User: The target is a nucleotidyltransferase from Chloroflexota: MNNPTKQALTLDDLRGLRGQILAIVARNKAEDVRVFGSVARGEATPESDVDFLVTFQPGASLYDLSGLVLDLKELLGCDVNVVSDHPGLRERFRRRIMRDAVPL

The starting binder is a nanobody: QVQLVESGGGSVQPGGSLRLSCVVSGYGFTILGVGWFRQVPGKGLEWVSGIDLGSGNTYYADSVKGRFTISQDNAKNTVYLQMNSLKPEDTAMYYCAALALNRDTGADLLYWGKGTQVTVSS

The predicted pose of the binder on its target:
């Protein structure tokens, strides 16, 4: 059921929050944040997740990823997905992300 | 897709115990870890406990250390949260979440259950 007051987040909306997003990313031991998926393509709906690609610093753990997701969800008021850019990411999948991905 | 189903919530008196269960399934995924989170209405989501399923390492928020124990039963694809010495401030909706590796893409994504209510009151 649609929430009549909820609107889809745009890339411009995220860029307006850039300082806050970067602070959240840094305090959760991550860097190099990019947006991909439907928001990056201009196709997001009010029900869309926001997709982020980040690089975690050495020593980051499962719970840094969880903290990042939770802090971004709180800031943005919607569900988010965070993909870690690390050596285990399959090359074909990474290339597909990178076709859409834009820096904040 | 990854699915998580929580159970074991209920009402208990202070000092009581409950055991929550989180059954995790996902064809094509390797579950790397499971965590428990909780939320009081009108407040933010709080991390409670987690387990790394590869290493077996367990982690706890300071507010629950010594009272809660997270464990796994891989034969049943289930993670448990044993909650002892419960306090009124433990009252919340409890969610499990899984960090799941998509074996086709190598991506790690976080998936959430729907929650189970825990109420601690006199």
């Amino acid at each position: 059921m649609n929430n009549p007051t909820k609107q889809a987040l745009t890339l411009d909306d995220l860029r307006g929050l850039r300082g806050q997003i970067l602070a959240i990313v840094a305090r959760n031991k991550a860097e190099d944040v990019r947006v991909f998926g439907s928001v990056a393509r201009g196709e997001a709906t009010p029900e869309s997740d926001v997709d982020f690609l980040v690089t975690f610093q050495p020593g980051a753990s499962l719970y840094d990823l969880s903290g990042l997701v939770l802090d971004l969800k709180e800031l943005l008021g919607c569900d988010v997905n965070v993909v870690s850019d690390h050596p285990g990411l399959r090359e074909r999948f990474r290339r597909r992300i990178m076709r859409d991905a834009v820096p904040l | 897709q990854v699915q998580l189903v929580e159970s074991g919530g209920g009402s208990v008196q202070p000092g009581g115990s409950l055991r929550l269960s989180c059954v995790v399934s996902g064809y094509g995924f390797t579950i790397l870890g499971v965590g428990w989170f909780r939320q009081v209405p009108g407040k933010g989501l709080e991390w409670v406990s987690g387990i790394d399923l590869g290493s077996g390492n367990t982690y706890y928020a300071d507010s629950v250390k010594g009272r809660f124990t997270i464990s796994q039963d891989n034969a049943k694809n289930t993670v448990y949260l044993q909650m002892n010495s419960l306090k009124p401030e433990d009252t919340a909706m409890y969610y499990c979440a899984a960090l799941a590796l998509n074996r086709d893409t190598g991506a790690d994504l976080l998936y959430w259950g729907k929650g189970t209510q825990v109420t601690v009151s006199s």

Where do they meet?

Model: The site is a helical face of the target from L62 to E74, plus the N81–S84 strand, the H86–R90 loop and helical F93. The nanobody's framework residues F37, L45, W47 and W112 cover target Y63, S66 and L70, while its CDR3 loop reaches L62, L65, S66, V69, R90 and F93. Numbering runs sequentially along each chain, without an antibody scheme.

Every structure here is a prediction, and each effect on binding comes from a calculated interface score, with no measurement behind it. Each round makes one nanobody substitution in the working design, the best so far, and is judged against it.

User: The first round is L110I, in CDR3. The leucine rests against target S66 and V69. What happens?

Model: The score is essentially unchanged, so the working design stays. The variant has no reliable pose from which to read contacts, but isoleucine's similar size and hydrophobicity may make it an adequate replacement.

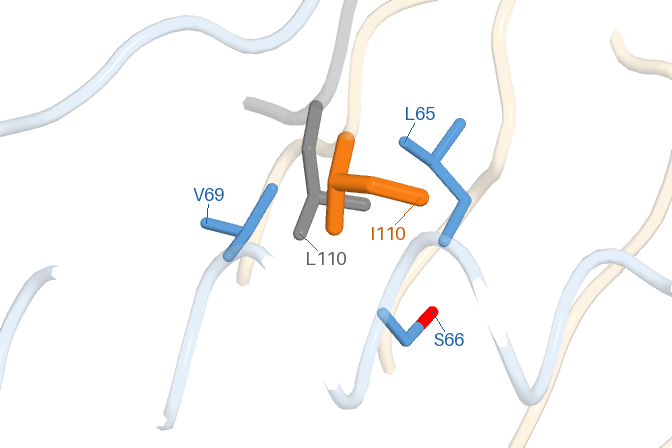
L110I beside target L65, S66 and V69, with the old side chain gray, the new one orange and target residues blue. The close-ups each come from a single predicted structure, whose polar contacts are dashed; only those that persist from model to model count as bonds in the text.

User: What about R103N? This CDR3 arginine has a backbone hydrogen bond with target R90.

Model: The calculation rates the two about equally, and R103 stays. The new pose is uncertain, though the tie suggests that the long, positive side chain is dispensable.

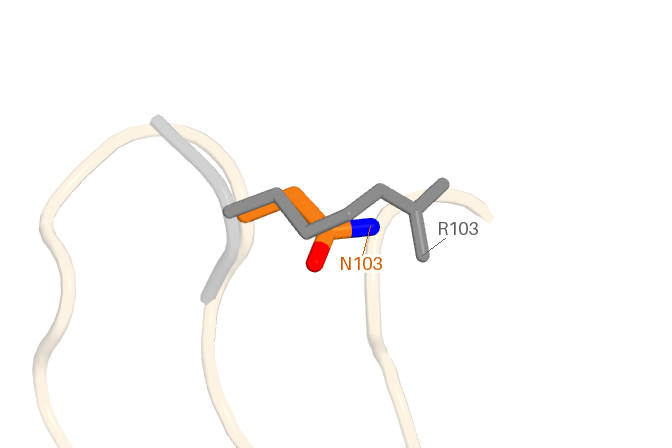
R103N, with no target residue near enough to draw.

User: G50, in CDR2, has no consistent contact with the target. How does G50V do?

Model: It brings neither a predicted gain nor a loss. The valine touches target L62, and nanobody L109 now meets target V83, so added contacts need not improve a design. Glycine is kept.

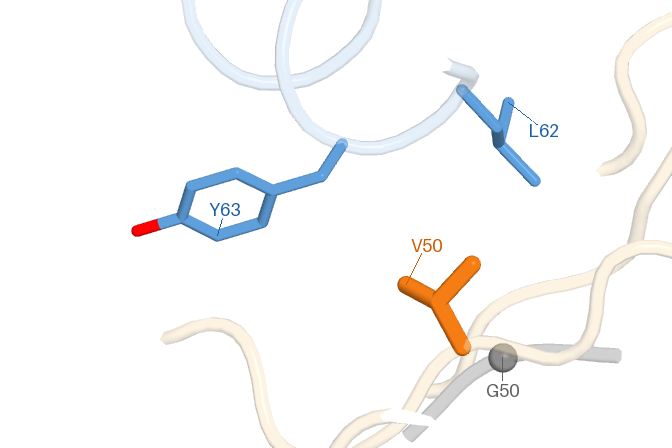
G50V with target L62 and Y63.

User: T105, in CDR3, lies against target F93 and shares a backbone-to-backbone hydrogen bond with R90. What does T105Y do?

Model: It is predicted to bind more weakly and is dropped. The model cannot place it with confidence; perhaps a large ring is hard to fit where the two backbones approach so closely.

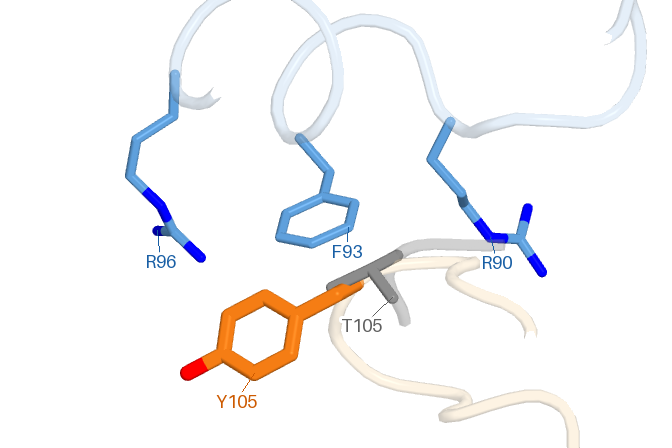
T105Y with target R90, F93 and R96.

User: Next is L110T, replacing the leucine that meets target S66 and V69.

Model: That is inferior by the score, so leucine stays. No dependable pose emerges. Threonine branches like the tolerated isoleucine but is smaller and polar, which probably suits target V69 less well.

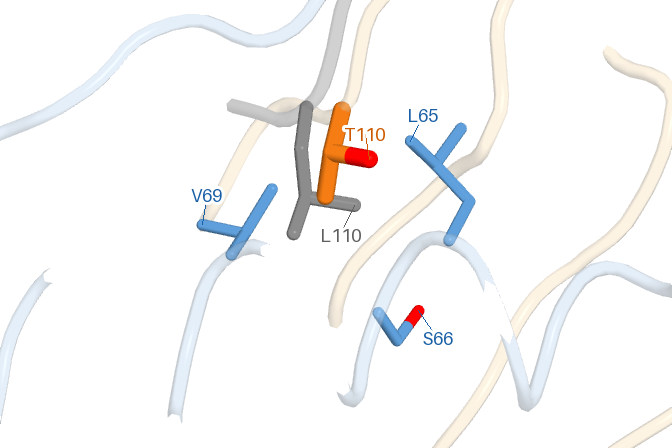
L110T with target L65, S66 and V69.

User: And G106V? This CDR3 glycine only grazes target H86, G88, L89 and R90.

Model: The calculation disfavors it, and it is set aside. Its contacts are unresolved, but glycine may allow a bend or close approach to the target loop that valine hinders.

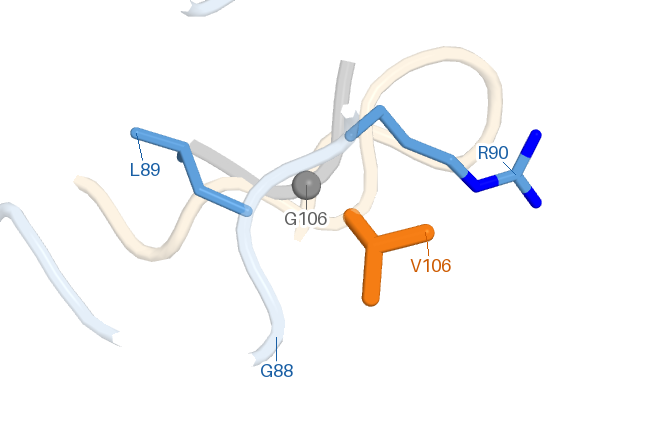
G106V with target G88, L89 and R90.

User: How does T105L fare, at the threonine that bonds to target R90 and touches F93?

Model: It gives a predicted loss, and the pose is uncertain. Both tyrosine and leucine are bulkier than threonine, so a compact side chain seems preferable here. T105 remains.

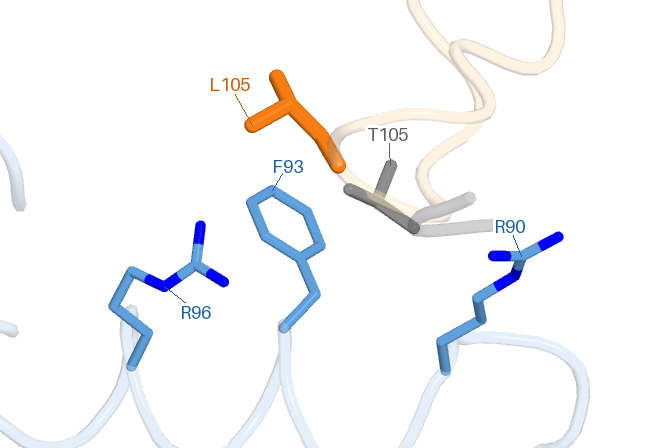
T105L with target R90, F93 and R96.

User: L109, in CDR3, brushes the target strand at N81, V82 and V83. What comes of L109F?

Model: It is predicted to bind more tightly and becomes the working design. The phenylalanine shows no consistent target contact at this stage, so the contacts do not explain the gain.

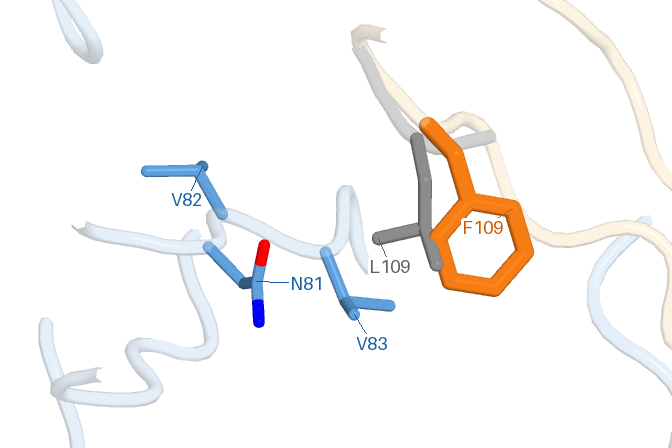
L109F with target N81, V82 and V83.

User: In that design, CDR3 residue D104 has a backbone hydrogen bond with target R90. What about D104Y?

Model: It is much less likely to bind, by the model, and is discarded. With no trustworthy pose, I can only suggest that the small, negative aspartate supports the loop's shape or complements nearby R90.

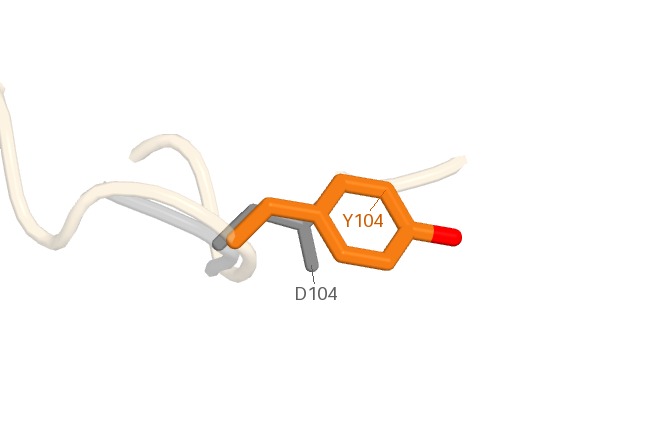
D104Y, with no target residue within drawing range.

User: Now L110M, where the leucine currently contacts target V69.

Model: The predicted loss is large, so L110 stays, and the variant's placement is unclear. Methionine is hydrophobic but longer and more flexible. Taken with isoleucine and threonine, this suggests a preference for a branched, fully nonpolar side chain.

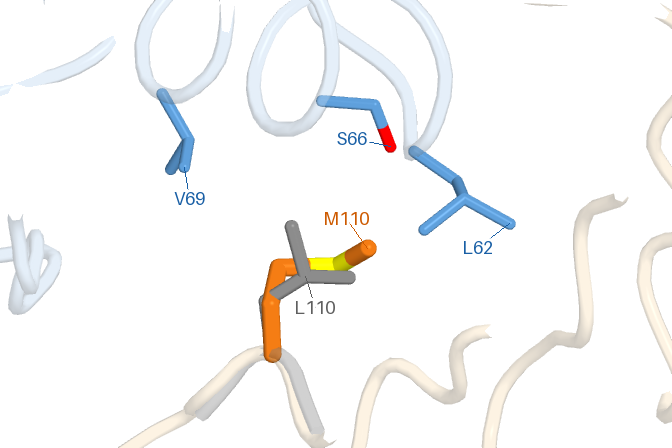
L110M with target L62, S66 and V69.

User: L32, in CDR1, makes only glancing contact with target L62. How does L32I compare?

Model: It is far inferior by the score and is not kept. There is no reliable pose, and such a light contact hardly explains the drop. Branching next to the backbone might disturb the nanobody's own packing.

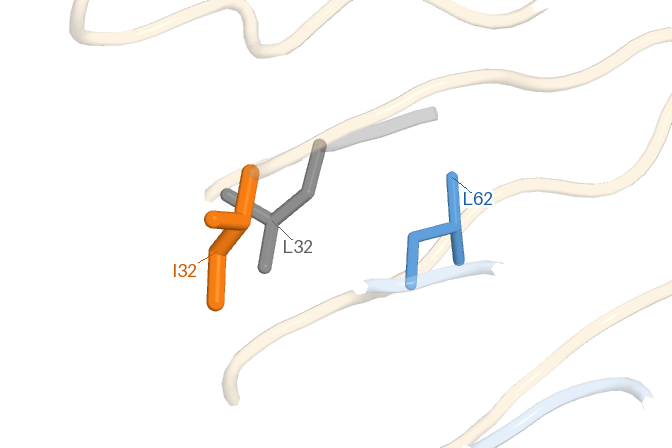
L32I with target L62.

User: What about I51L, at a CDR2 position without consistent target contact?

Model: The calculation strongly disfavors it, leaving isoleucine in place. The pose is uncertain and no contact accounts for the loss. This position usually faces the nanobody's core, where shape could matter.

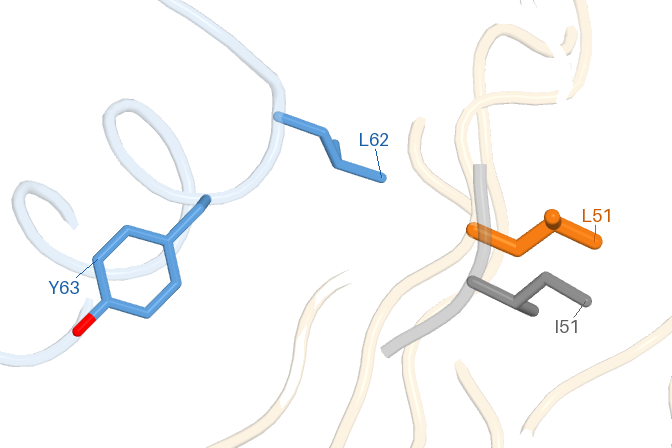
I51L with target L62 and Y63.

User: The next round is R103D, at the arginine with a backbone hydrogen bond to target R90.

Model: It is predicted to bind much more weakly and is dropped. Its contacts cannot be read reliably. Since the similarly sized asparagine is tolerated in the starting design, the negative charge is the likelier problem, perhaps because nanobody D104 is next door.

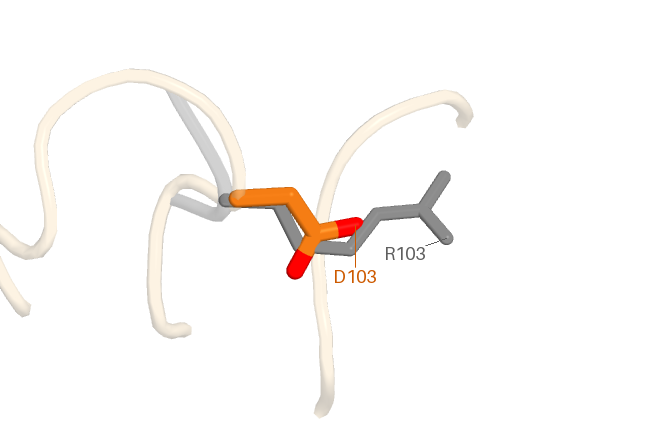
R103D, with no target residue close enough to show.

User: L99, in CDR3, nestles against target L62 and L65. What does L99N do?

Model: It is inferior by the score, so leucine remains. Asparagine still touches both target leucines, but burying a polar amide against hydrocarbon probably costs more in lost contact with water than it returns.

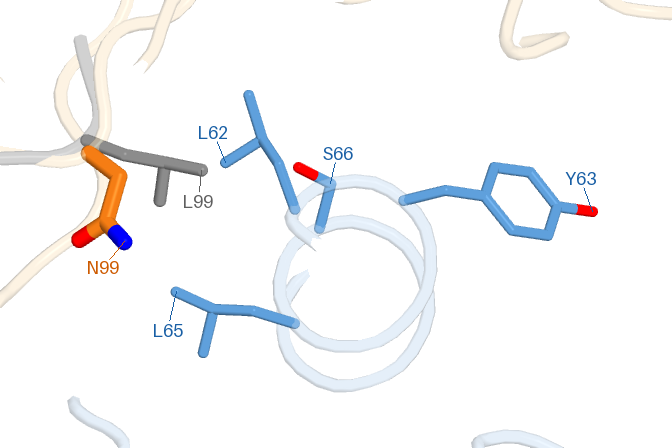
L99N with target L62, Y63, L65 and S66.

User: And L32V, at the leucine that grazes target L62?

Model: That brings a large predicted loss, with an uncertain pose, and is discarded. Valine and isoleucine both branch next to the backbone, so leucine's shape may be what this position needs.

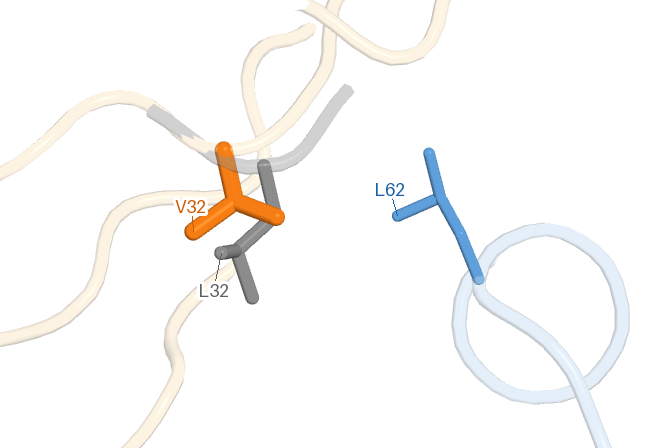
L32V with target L62.

User: S55, in CDR2, has no lasting contact with the target. How does S55D fare?

Model: By the model it is far less likely to bind, so serine stays. No dependable pose results, and the contacts offer no explanation. Added charge near nanobody D52 could unsettle the loop, but that is a guess.

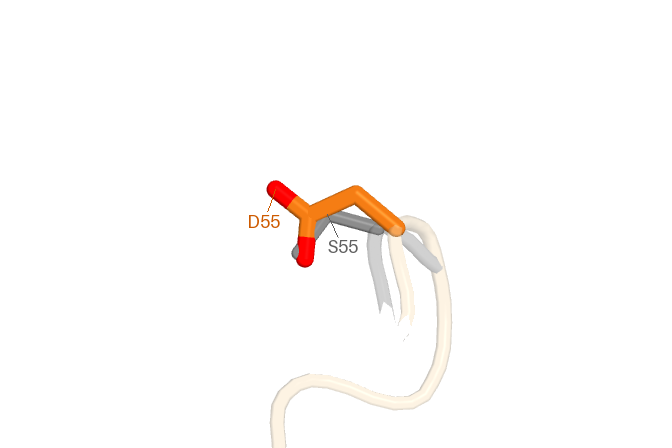
S55D laid onto the earlier design's pose, with no target residue near enough to draw.

User: A97, at the base of CDR3, makes no consistent target contact. What happens with A97W?

Model: The calculation favors it, and it joins L109F in the working design. The tryptophan lies against target L62 and S66. Nanobody W47 now touches and hydrogen-bonds to S66, and nanobody Y59 reaches L62. The broad ring probably fills space that alanine leaves empty and helps its neighbors settle against the helix.

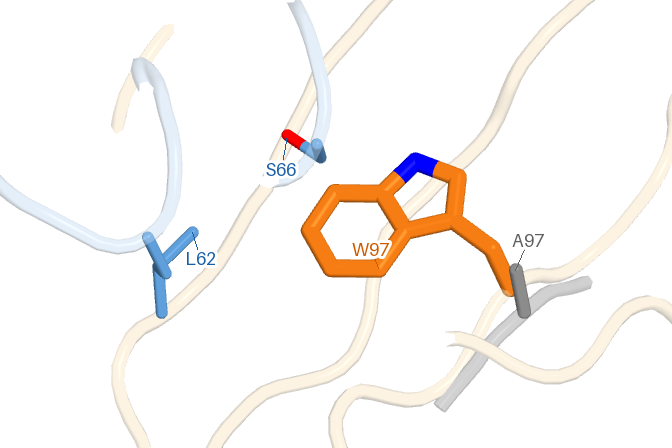
A97W with target L62 and S66.

User: Then W97Q, replacing the tryptophan that contacts target L62 and S66?

Model: It is predicted to bind far more weakly, so tryptophan stays. Glutamine hydrogen-bonds to S66 but gives up L62. Nanobody W47 loses its packing and hydrogen bond with S66, and L45 loses contact with target K73. A new polar bond apparently cannot replace the ring's bulk and nonpolar surface.

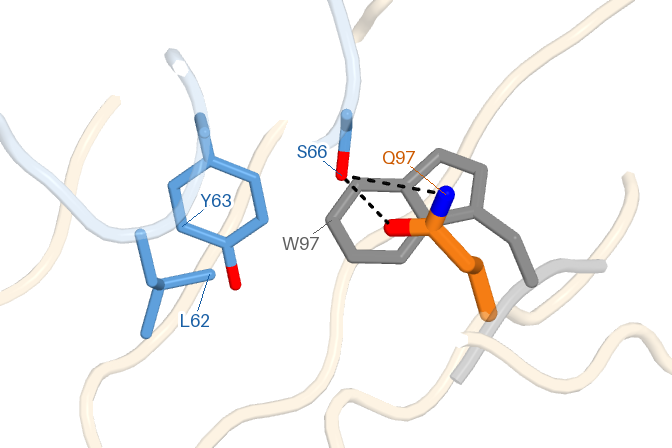
W97Q with target L62, Y63 and S66.

User: Y59, in CDR2, sits against target L62 and Y63. What does Y59L do?

Model: It gives a predicted gain and is carried forward. Leucine keeps the Y63 contact and lets go of L62, while nanobody G50, D52 and N57 gain backbone hydrogen bonds with Y63. The smaller side chain may let CDR2 close around that target tyrosine.

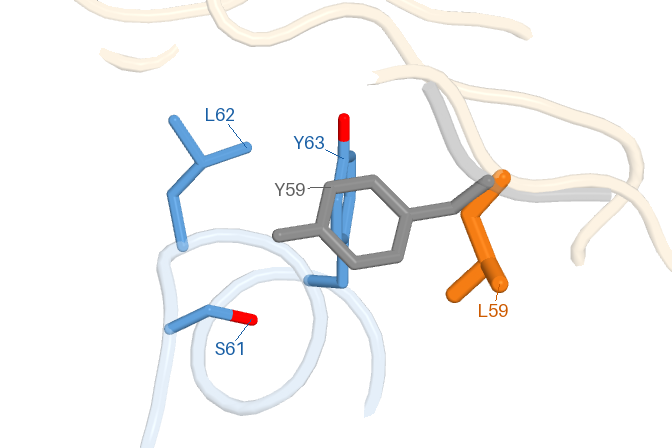
Y59L with target S61, L62 and Y63.

User: Which design is best overall?

Model: The one combining L109F, A97W and Y59L. It is far superior to the start by the score, and its interface is confidently predicted: QVQLVESGGGSVQPGGSLRLSCVVSGYGFTILGVGWFRQVPGKGLEWVSGIDLGSGNTLYADSVKGRFTISQDNAKNTVYLQMNSLKPEDTAMYYCWALALNRDTGADFLYWGKGTQVTVSS

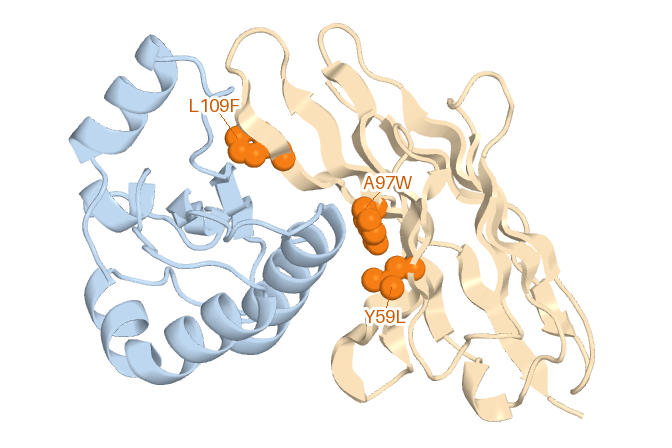
The final complex, with the target pale blue, the binder pale orange and side chains that differ from the start as orange spheres.

User: What does this target want from a binder?

Model: The predictions favor broad nonpolar cover of its helical face. A large aromatic at nanobody position 97 meets target L62 and S66, leucine at 99 meets L62 and L65, and a branched hydrophobic residue at 110 meets S66 and V69. Framework F37, L45, W47 and W112, none of them varied here, extend that cover across Y63, S66, L70 and K73.

At the edges, the model prefers leucine to tyrosine at nanobody position 59, with CDR2 hydrogen-bonding to target Y63. It prefers phenylalanine at 109, which in the final complex rests on target N81 and V83. It also favors compact T105 and G106, which form backbone hydrogen bonds with target R90 and H86 respectively, while T105 and A107 lie against F93.

The calculation argues against polar replacements at nanobody positions 97, 99 and 110, methionine at 110, extra bulk at 104 to 106, and aspartate at 55 or 103. It also favors keeping L32 and I51, where even conservative substitutions bring large predicted losses despite little direct contact with the target.